The site on this rhodanese-like domain-containing protein from the Asgard group asks a binder to handle several kinds of chemistry at once: a greasy N-terminal loop, a helix bearing both hydrophobic and polar side chains, and a charged patch of arginines and aspartate.

Target sequence: MSWLIEIISREDLWSKIEKGDKFKLLDVRDTPDYKREHIVGALHVLIAKMDKKNLKKLLSEDDLIITYSKDVDCPASGIAAVKLQNLGYKNVLRYRGGWQEWKNSNLPTE

Starting nanobody: EVQLVESGGGLVQPGRSLTLSCAASGFTTSGTPMGWYRQAPGKQRELVAAIAGGVTNYADSVKGRFTISRDNAKNSIYLQMNSLRPEDTALYYCAAERPGTIDLDYWGQGTQVTVSS

Structure prediction before any mutation:
Amino acid sequence: MSWLIEIISREDLWSKIEKGDKFKLLDVRDTPDYKREHIVGALHVLIAKMDKKNLKKLLSEDDLIITYSKDVDCPASGIAAVKLQNLGYKNVLRYRGGWQEWKNSNLPTE
Amino acid sequence: EVQLVESGGGLVQPGRSLTLSCAASGFTTSGTPMGWYRQAPGKQRELVAAIAGGVTNYADSVKGRFTISRDNAKNSIYLQMNSLRPEDTALYYCAAERPGTIDLDYWGQGTQVTVSS
């Protein structure tokens, strides 16, 4: 099924990190949460700061981009993914399980 | 429990307009990623338009002609379809993210749009 916001599982995200695949992981949670602890390799981007000017500093339009937020019920990663697509980023996935699922799985953080 | 009910489909001539409605019950649509999909005979289902937190996105084939919107008071989303073409003929579905799981979305039964000269 083709969903506007294609989803990546926890397992597939970990596989990409473990294998060293090239992609950009965006944490769209609040600044204090990101600074306290985030998924290994994640960049912090506030949805309110998502515009072409700011994103060009971090992303190329051809990048594989994966967004995540707090947990499975938080819509922020989806909002971010739609906004990225609207700004011309073609390869966007959403890790819907988010921070809570990652942390509960004892997977790498920084 | 959760229901998505589409309405507003019909038979129209090319160049005319239709408005599709999707009324949701069993959850609050505010902030929830929702969208319109369509499936033409013999083709795969494709995304038409999406809305999440007031941000919208569209398939290239409908940009400039279709507008997705949300009315939080009515717990509904809409698809305004202008300048309809025969290739817009399809069964149109409303879909929303399912709370509490990442593998399934809610889907409506669909409403038929037929654009024929």
């Amino acid at each position: 099924m083709s969903w506007l916001i294609e989803i990546i599982s926890r397992e597939d995200l970990w596989s990409k990190i473990e294998k060293g695949d090239k992609f950009k992981l965006l944490d769209v949670r609040d600044t204090p949460d990101y600074k306290r602890e985030h998924i290994v390799g994640a960049l912090h981007v506030l949805i309110a700061k998502m515009d072409k000017k700011n994103l060009k500093k971090l992303l190329s339009e051809d990048d594989l981009i994966i967004t995540y937020s707090k947990d499975v019920d938080c819509p922020a990663s989806g909002i971010a993914a739609v906004k990225l697509q609207n700004l011309g980023y073609k390869n966007v996935l959403r890790y819907r399980g988010g921070w809570q699922e990652w942390k509960n799985s004892n997977l790498p953080t920084e | 429990e959760v229901q998505l009910v589409e309405s507003g489909g019909g038979l129209v001539q090319p160049g005319r307009s239709l408005t599709l409605s999707c009324a949701a019950s069993g959850f609050t649509t505010s902030g929830t990623p929702m969208g319109w999909y369509r499936q033409a005979p013999g083709k795969q289902r494709e995304l038409v338009a999406a809305i999440a937190g007031g941000v919208t996105n569209y398939a290239d084939s409908v940009k400039g002609r279709f507008t997705i919107s949300r009315d939080n008071a009515k717990n509904s989303i809409y698809l305004q379809m202008n300048s309809l073409r025969p290739e817009d003929t399809a069964l149109y579905y409303c879909a929303a993210e399912r709370p509490g799981t990442i593998d399934l979305d809610y889907w409506g039964q669909g409403t038929q749009v037929t654009v024929s000269s």

Numbering runs sequentially along each chain and follows no antibody scheme. All structures and binding outcomes here are computed, and none is measured at the bench.

At the start, binder Y37, A50 and D105 meet the target's N-terminal loop. In CDR2, A52, V55 and N57 lie along the target helix from I79 to Q85. In CDR3, E97 forms salt bridges with target R94 and R96, while the nearby backbone hydrogen-bonds to target D73 and R96. This design is the initial running best.

The first mutant carries T to R at position 56, A to S at position 95 and G to N at position 100. According to the prediction, it binds worse than the running best. Binder G100 normally offers its backbone to target D73, perhaps in a shape that suits glycine, but the mutant has no reliable placement to confirm this.

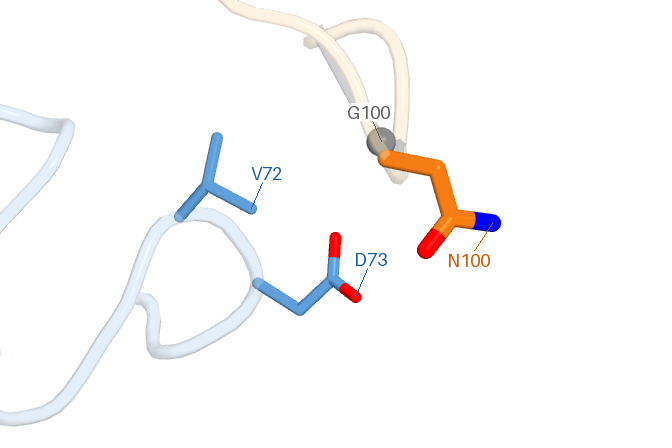
G to N at position 100 beside target V72 and D73, with the old side chain gray, the new one orange and target residues blue. Dashes in these pictures mark polar contacts in a single prediction; the text follows the consensus of the predictions, so the two can differ.

Next come N to L at position 57, A to M at position 95, R to Y at position 98 and I to W at position 102. Predicted binding trails that of the running best. Binder I102 rests against target V72 and R96, where tryptophan may be too bulky, though the new geometry is uncertain.

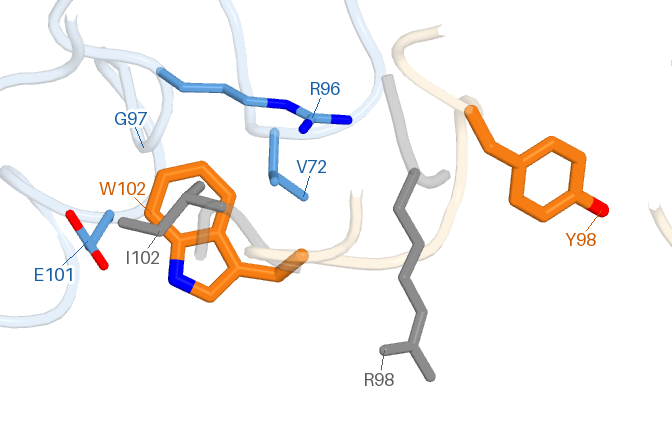
I to W at position 102 and R to Y at position 98, near target V72, R96 and E101.

Alone, I to P at position 102 seems to leave predicted affinity intact. Proline keeps isoleucine's contacts with target V72 and R96, while CDR2 loses some packing on target V82 and Q85. The edit is not carried forward.

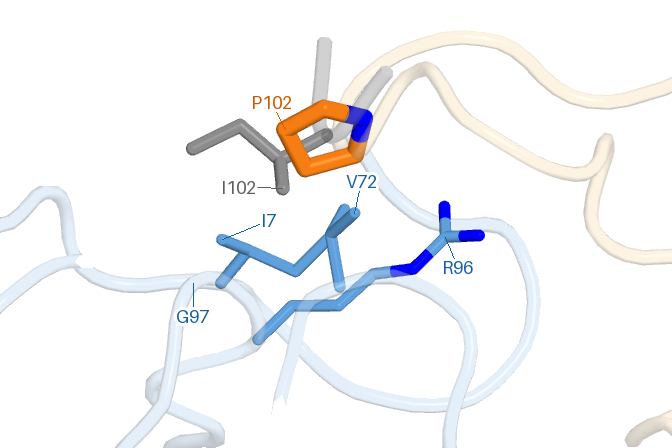
I to P at position 102, with target I7, V72 and R96.

In the model, V to D at position 55, N to D at position 57 and P to A at position 99 render the binder less sticky. No dependable complex emerges. Binder V55 ordinarily covers target V82 and K83, and burying a carboxylate against the valine could be costly.

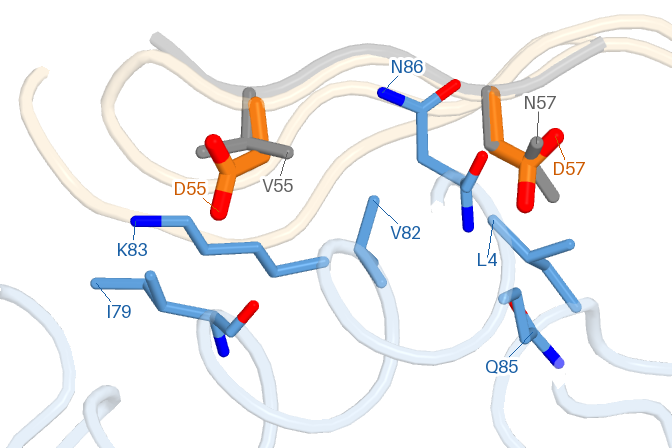
N to D at position 57 and V to D at position 55, overlaid on the earlier pose near target V82, K83 and Q85.

The mutant with P to H at position 33, A to G at position 52 and R to I at position 98 shows poorer predicted binding. Glycine removes the methyl group that touches target I79 and V82, a plausible cost, although the mutant's position is unresolved.

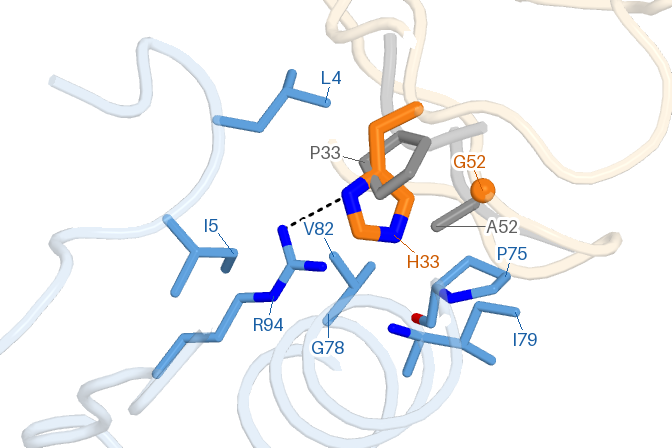
P to H at position 33 and A to G at position 52, near target I5, I79 and V82.

With G to E at position 53, T to Y at position 101 and I to P at position 102, the nanobody is predicted to bind worse than the running best. Its contacts cannot be trusted. Since the proline is tolerated alone, suspicion falls on the other edits or the combination.

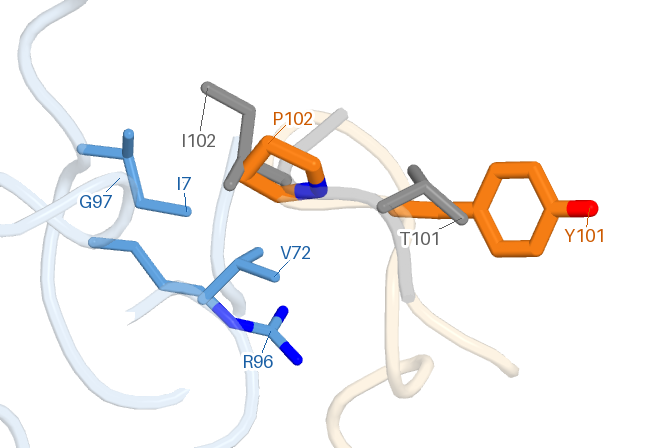
I to P at position 102 and T to Y at position 101, near target V72 and R96.

Another mutant combines A to I at position 52, I to V at position 102, L to G at position 104 and D to I at position 105. Its computed binding surpasses that of the running best, which it replaces. Where alanine met target I79 and V82, binder I52 reaches I5, G78 and I79. Binder V102 retains target V72, G104 makes only glancing contact, and I105 puts hydrocarbon in place of charge against target W3. Extra hydrophobic burial is a likely reason, though no edit is isolated.

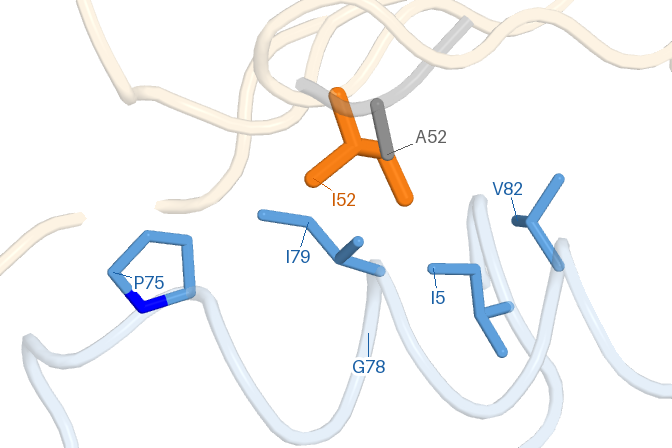
A to I at position 52, among target I5, G78, I79 and V82.

On that background, A to I at position 50 seems to enhance predicted affinity. The alanine has no persistent contact in the running best, whereas isoleucine reaches target L4, and binder I52 gains target P75 and V82. The larger side chain probably fills a gap, and this single edit joins the running best.

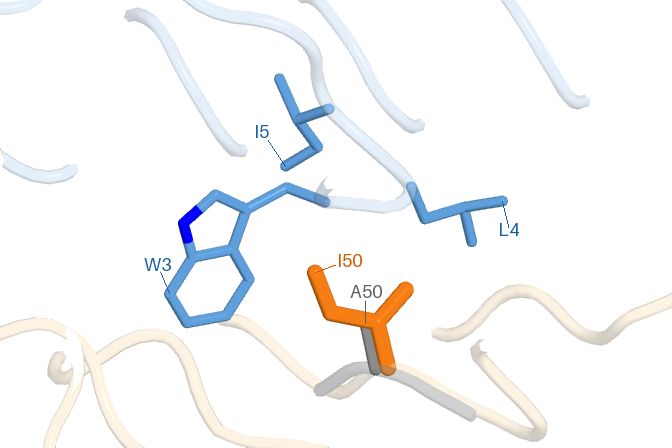
A to I at position 50, beside target W3, L4 and I5.

Together, I to N at position 52, N to Q at position 57, Y to N at position 58 and T to M at position 101 make the modelled binder far less sticky. No credible arrangement is found. Binder I52 covers target P75, G78, I79 and V82, a nonpolar surface that presumably offers an amide little compensation for shedding water.

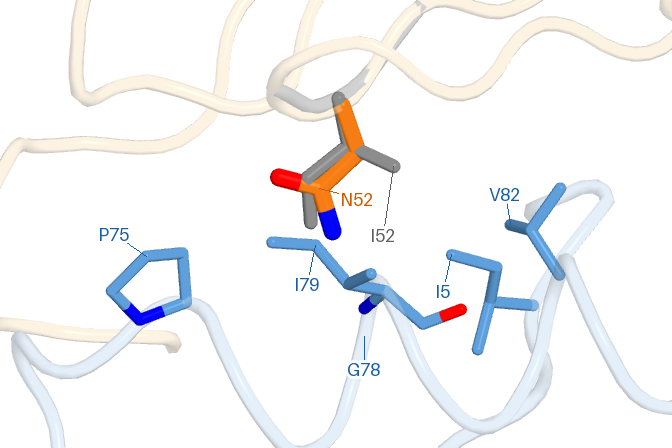
I to N at position 52, overlaid on the earlier pose near target P75, G78, I79 and V82.

The mutant bearing I to F at position 50, N to D at position 57 and A to F at position 96 shows much poorer predicted binding. A rigid ring may not fit where binder I50 meets target L4, and D57 would bring charge beside target N86. Without a settled structure, these remain guesses.

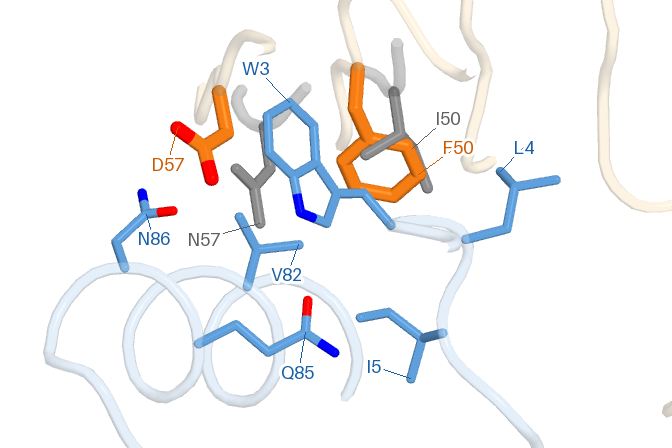
I to F at position 50 and N to D at position 57, near target L4, Q85 and N86.

According to the prediction, the mutant with P to L at position 33, G to D at position 53 and Y to F at position 58 binds better than the running best. Binder P33 only grazes target R94, but leucine nestles against target L4 and I5. Binder D53 brushes target I79 and F58 has no lasting contact, so leucine's nonpolar packing is the likeliest contributor. All three edits carry forward.

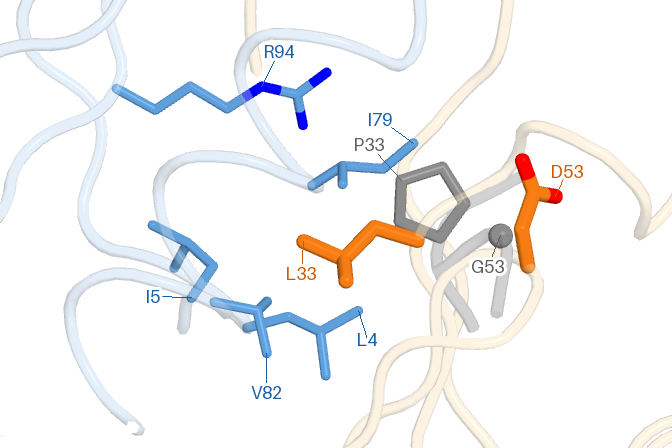
P to L at position 33 and G to D at position 53, near target L4, I5 and I79.

Next are I to A at position 52, G to D at position 54 and I to D at position 105. Modelled binding falls behind that of the running best. Binder A52 keeps target I79 but gives up P75 and G78, and binder D54 finds no partner. Binder D105 gains target W3 and a hydrogen bond to the L4 backbone, but these and other gains apparently fail to repay the lost helix coverage.

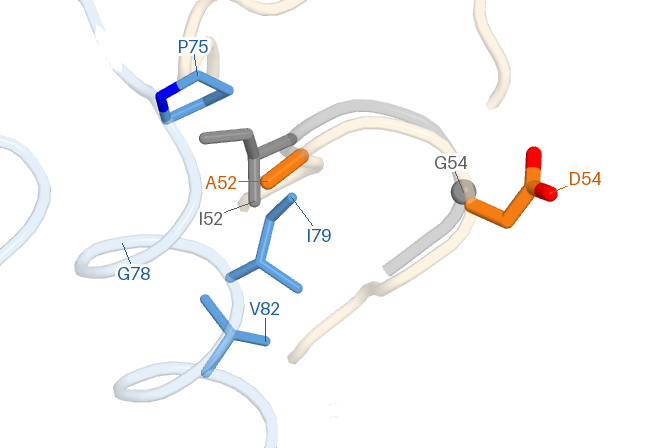
I to A at position 52 and G to D at position 54, with target P75, G78 and I79.

The set of T to I at position 32, D to K at position 53 and T to Y at position 101 appears to raise computed affinity. Binder K53 leans on target I79, which aspartate hardly reached, perhaps using its long methylene chain. Binder I32 has no steady contact, and Y101 preserves the backbone hydrogen bond to target R96. Credit cannot be divided, and this mutant becomes the running best.

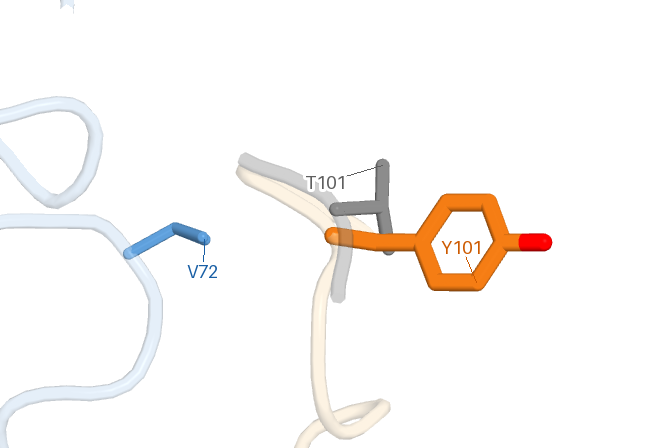
T to Y at position 101, with target V72.

In the calculation, I to M at position 50, N to Q at position 57, A to W at position 95 and V to W at position 102 leave the binder far less sticky. Binder A95 skims target L4, and binder V102 skims the surface around target V72 and R96. Tryptophans could crowd both places, but no trustworthy complex is available to check.

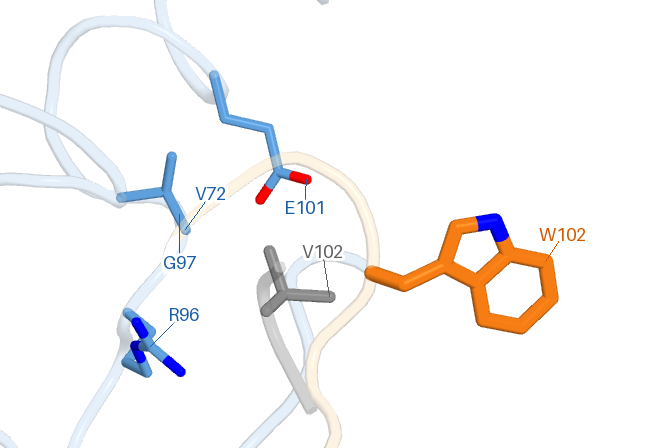
V to W at position 102, overlaid on the earlier pose near target V72, R96 and E101.

The mutant with L to I at position 33, E to Y at position 97 and I to F at position 105 shows much poorer computed binding. Its placement is uncertain. Tyrosine cannot reproduce the salt bridges from binder E97 to target R94 and R96, and the other edits may disturb packing along target W3, L4 and I5.

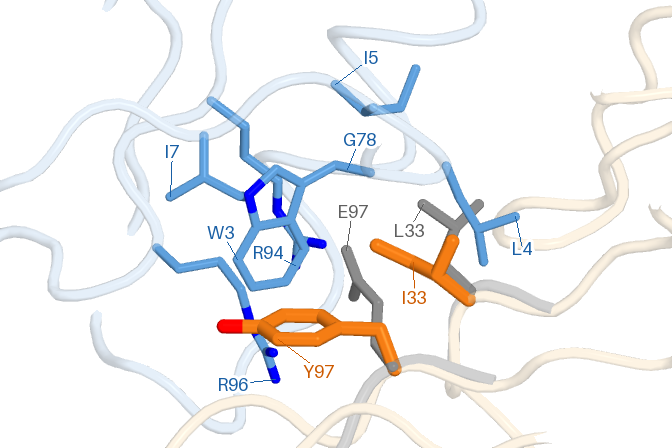
E to Y at position 97 and L to I at position 33, overlaid on the earlier pose near target L4, I5, R94 and R96.

With M to L at position 34, V to W at position 55 and R to Q at position 98, the nanobody is expected to bind worse than the running best. Binder W55 adds target I79 to valine's V82 and K83, and binder Q98 keeps the backbone bond to target R96. However, binder I50, N57 and D103 lose their packing on target V82, N86 and W3, respectively. The large ring may shift the rest of the interface.

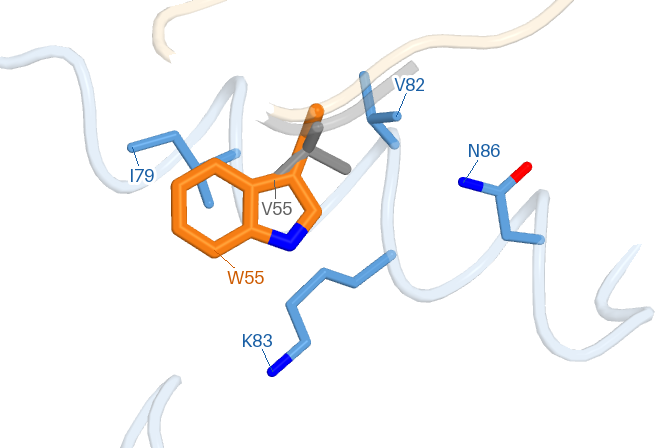
V to W at position 55, beside target I79, V82 and K83.

Another mutant carries G to E at position 35, K to I at position 53, Y to T at position 101 and I to K at position 105. Its predicted binding resembles that of the running best, which stays in place. Binder I53 still meets target I79, but K105 lets go of target W3, and binder L33 loses target L4 and I5. New contacts from binder L47 and I50 to that same loop may compensate.

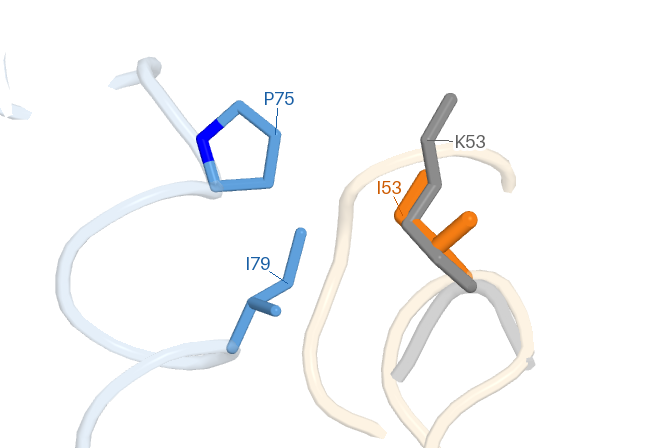
K to I at position 53, beside target P75 and I79.

Combining L to F at position 33, N to Q at position 57 and Y to D at position 101 seems to diminish predicted affinity sharply. Binder F33 lies against target G78, V82 and R94 instead of L4 and I5, and binder Y37 loses its hydrogen bond to the target W3 backbone. Although binder Q57 bonds to target Q85 and N86, and D101 keeps its backbone bond, the rearrangement suggests a poorer fit at the N-terminal loop.

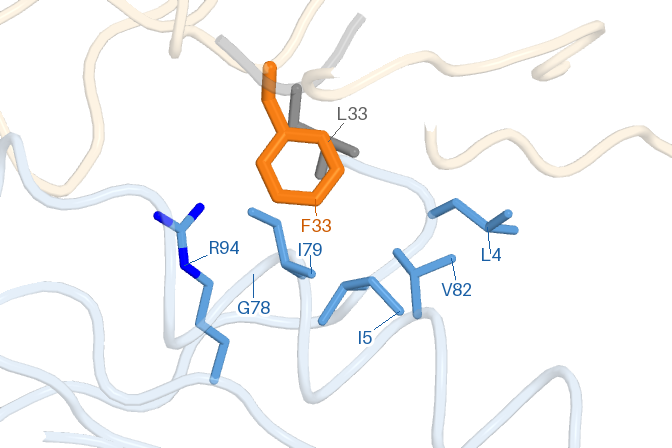
L to F at position 33, among target L4, I5, G78, V82 and R94.

As modelled, V to M at position 55, E to Q at position 97 and P to Y at position 99 render the binder far less sticky. Glutamine resembles glutamate in shape but lacks the charge that pairs with target R94 and R96. That is a plausible cause, though the accompanying edits and an unresolved complex leave it unproven.

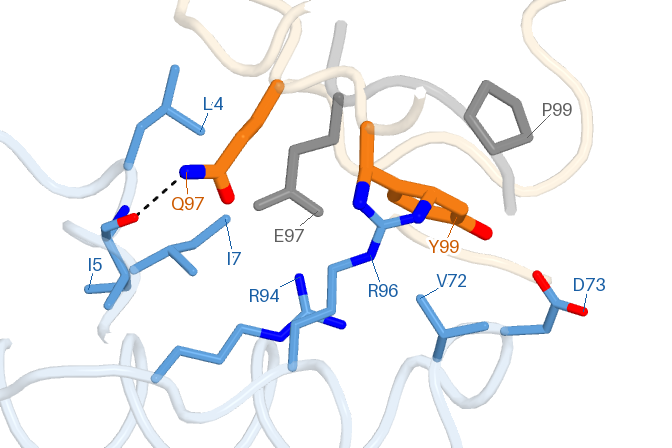
E to Q at position 97 and P to Y at position 99, near target D73, R94 and R96.

The best design overall differs from the start by I32, L33, I50, I52, K53, F58, Y101, V102, G104 and I105. It is predicted to bind far better than the starting nanobody, with a confidently modelled interface.

Final sequence: EVQLVESGGGLVQPGRSLTLSCAASGFTTSGILMGWYRQAPGKQRELVAIIIKGVTNFADSVKGRFTISRDNAKNSIYLQMNSLRPEDTALYYCAAERPGYVDGIYWGQGTQVTVSS

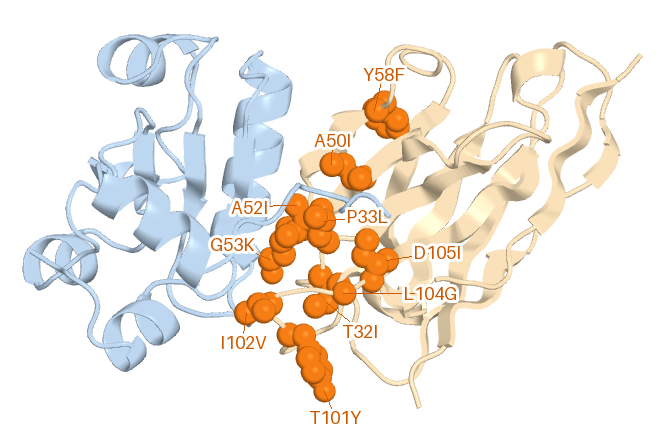
The whole final complex, with the target pale blue, the binder pale orange and side chains that differ from the start as orange spheres.

The predictions favor medium-sized aliphatic side chains across the target's N-terminal loop and helix. Binder L33 and I50 cover target L4 and I5, while binder I52 covers target P75, G78 and I79. Only the gain from I50 is shown by a single edit. Around this core, binder position 53 accepts lysine or isoleucine against target I79, V55 meets target V82 and K83, and N57 supplies an amide to target Q85. Binder Y37 holds the backbone of target W3, and binder I105 touches the same residue but appears replaceable.

At the charged patch, the predictions favor keeping binder E97 opposite target R94 and R96, together with the backbone hydrogen bonds from binder positions 98, 100 and 101. They disfavor mutants that neutralize position 97, shrink position 52 or make it polar, replace N57, or put large aromatic rings at positions 33, 50, 55 or 102. Each of these cautions is inferred from edits made in combination.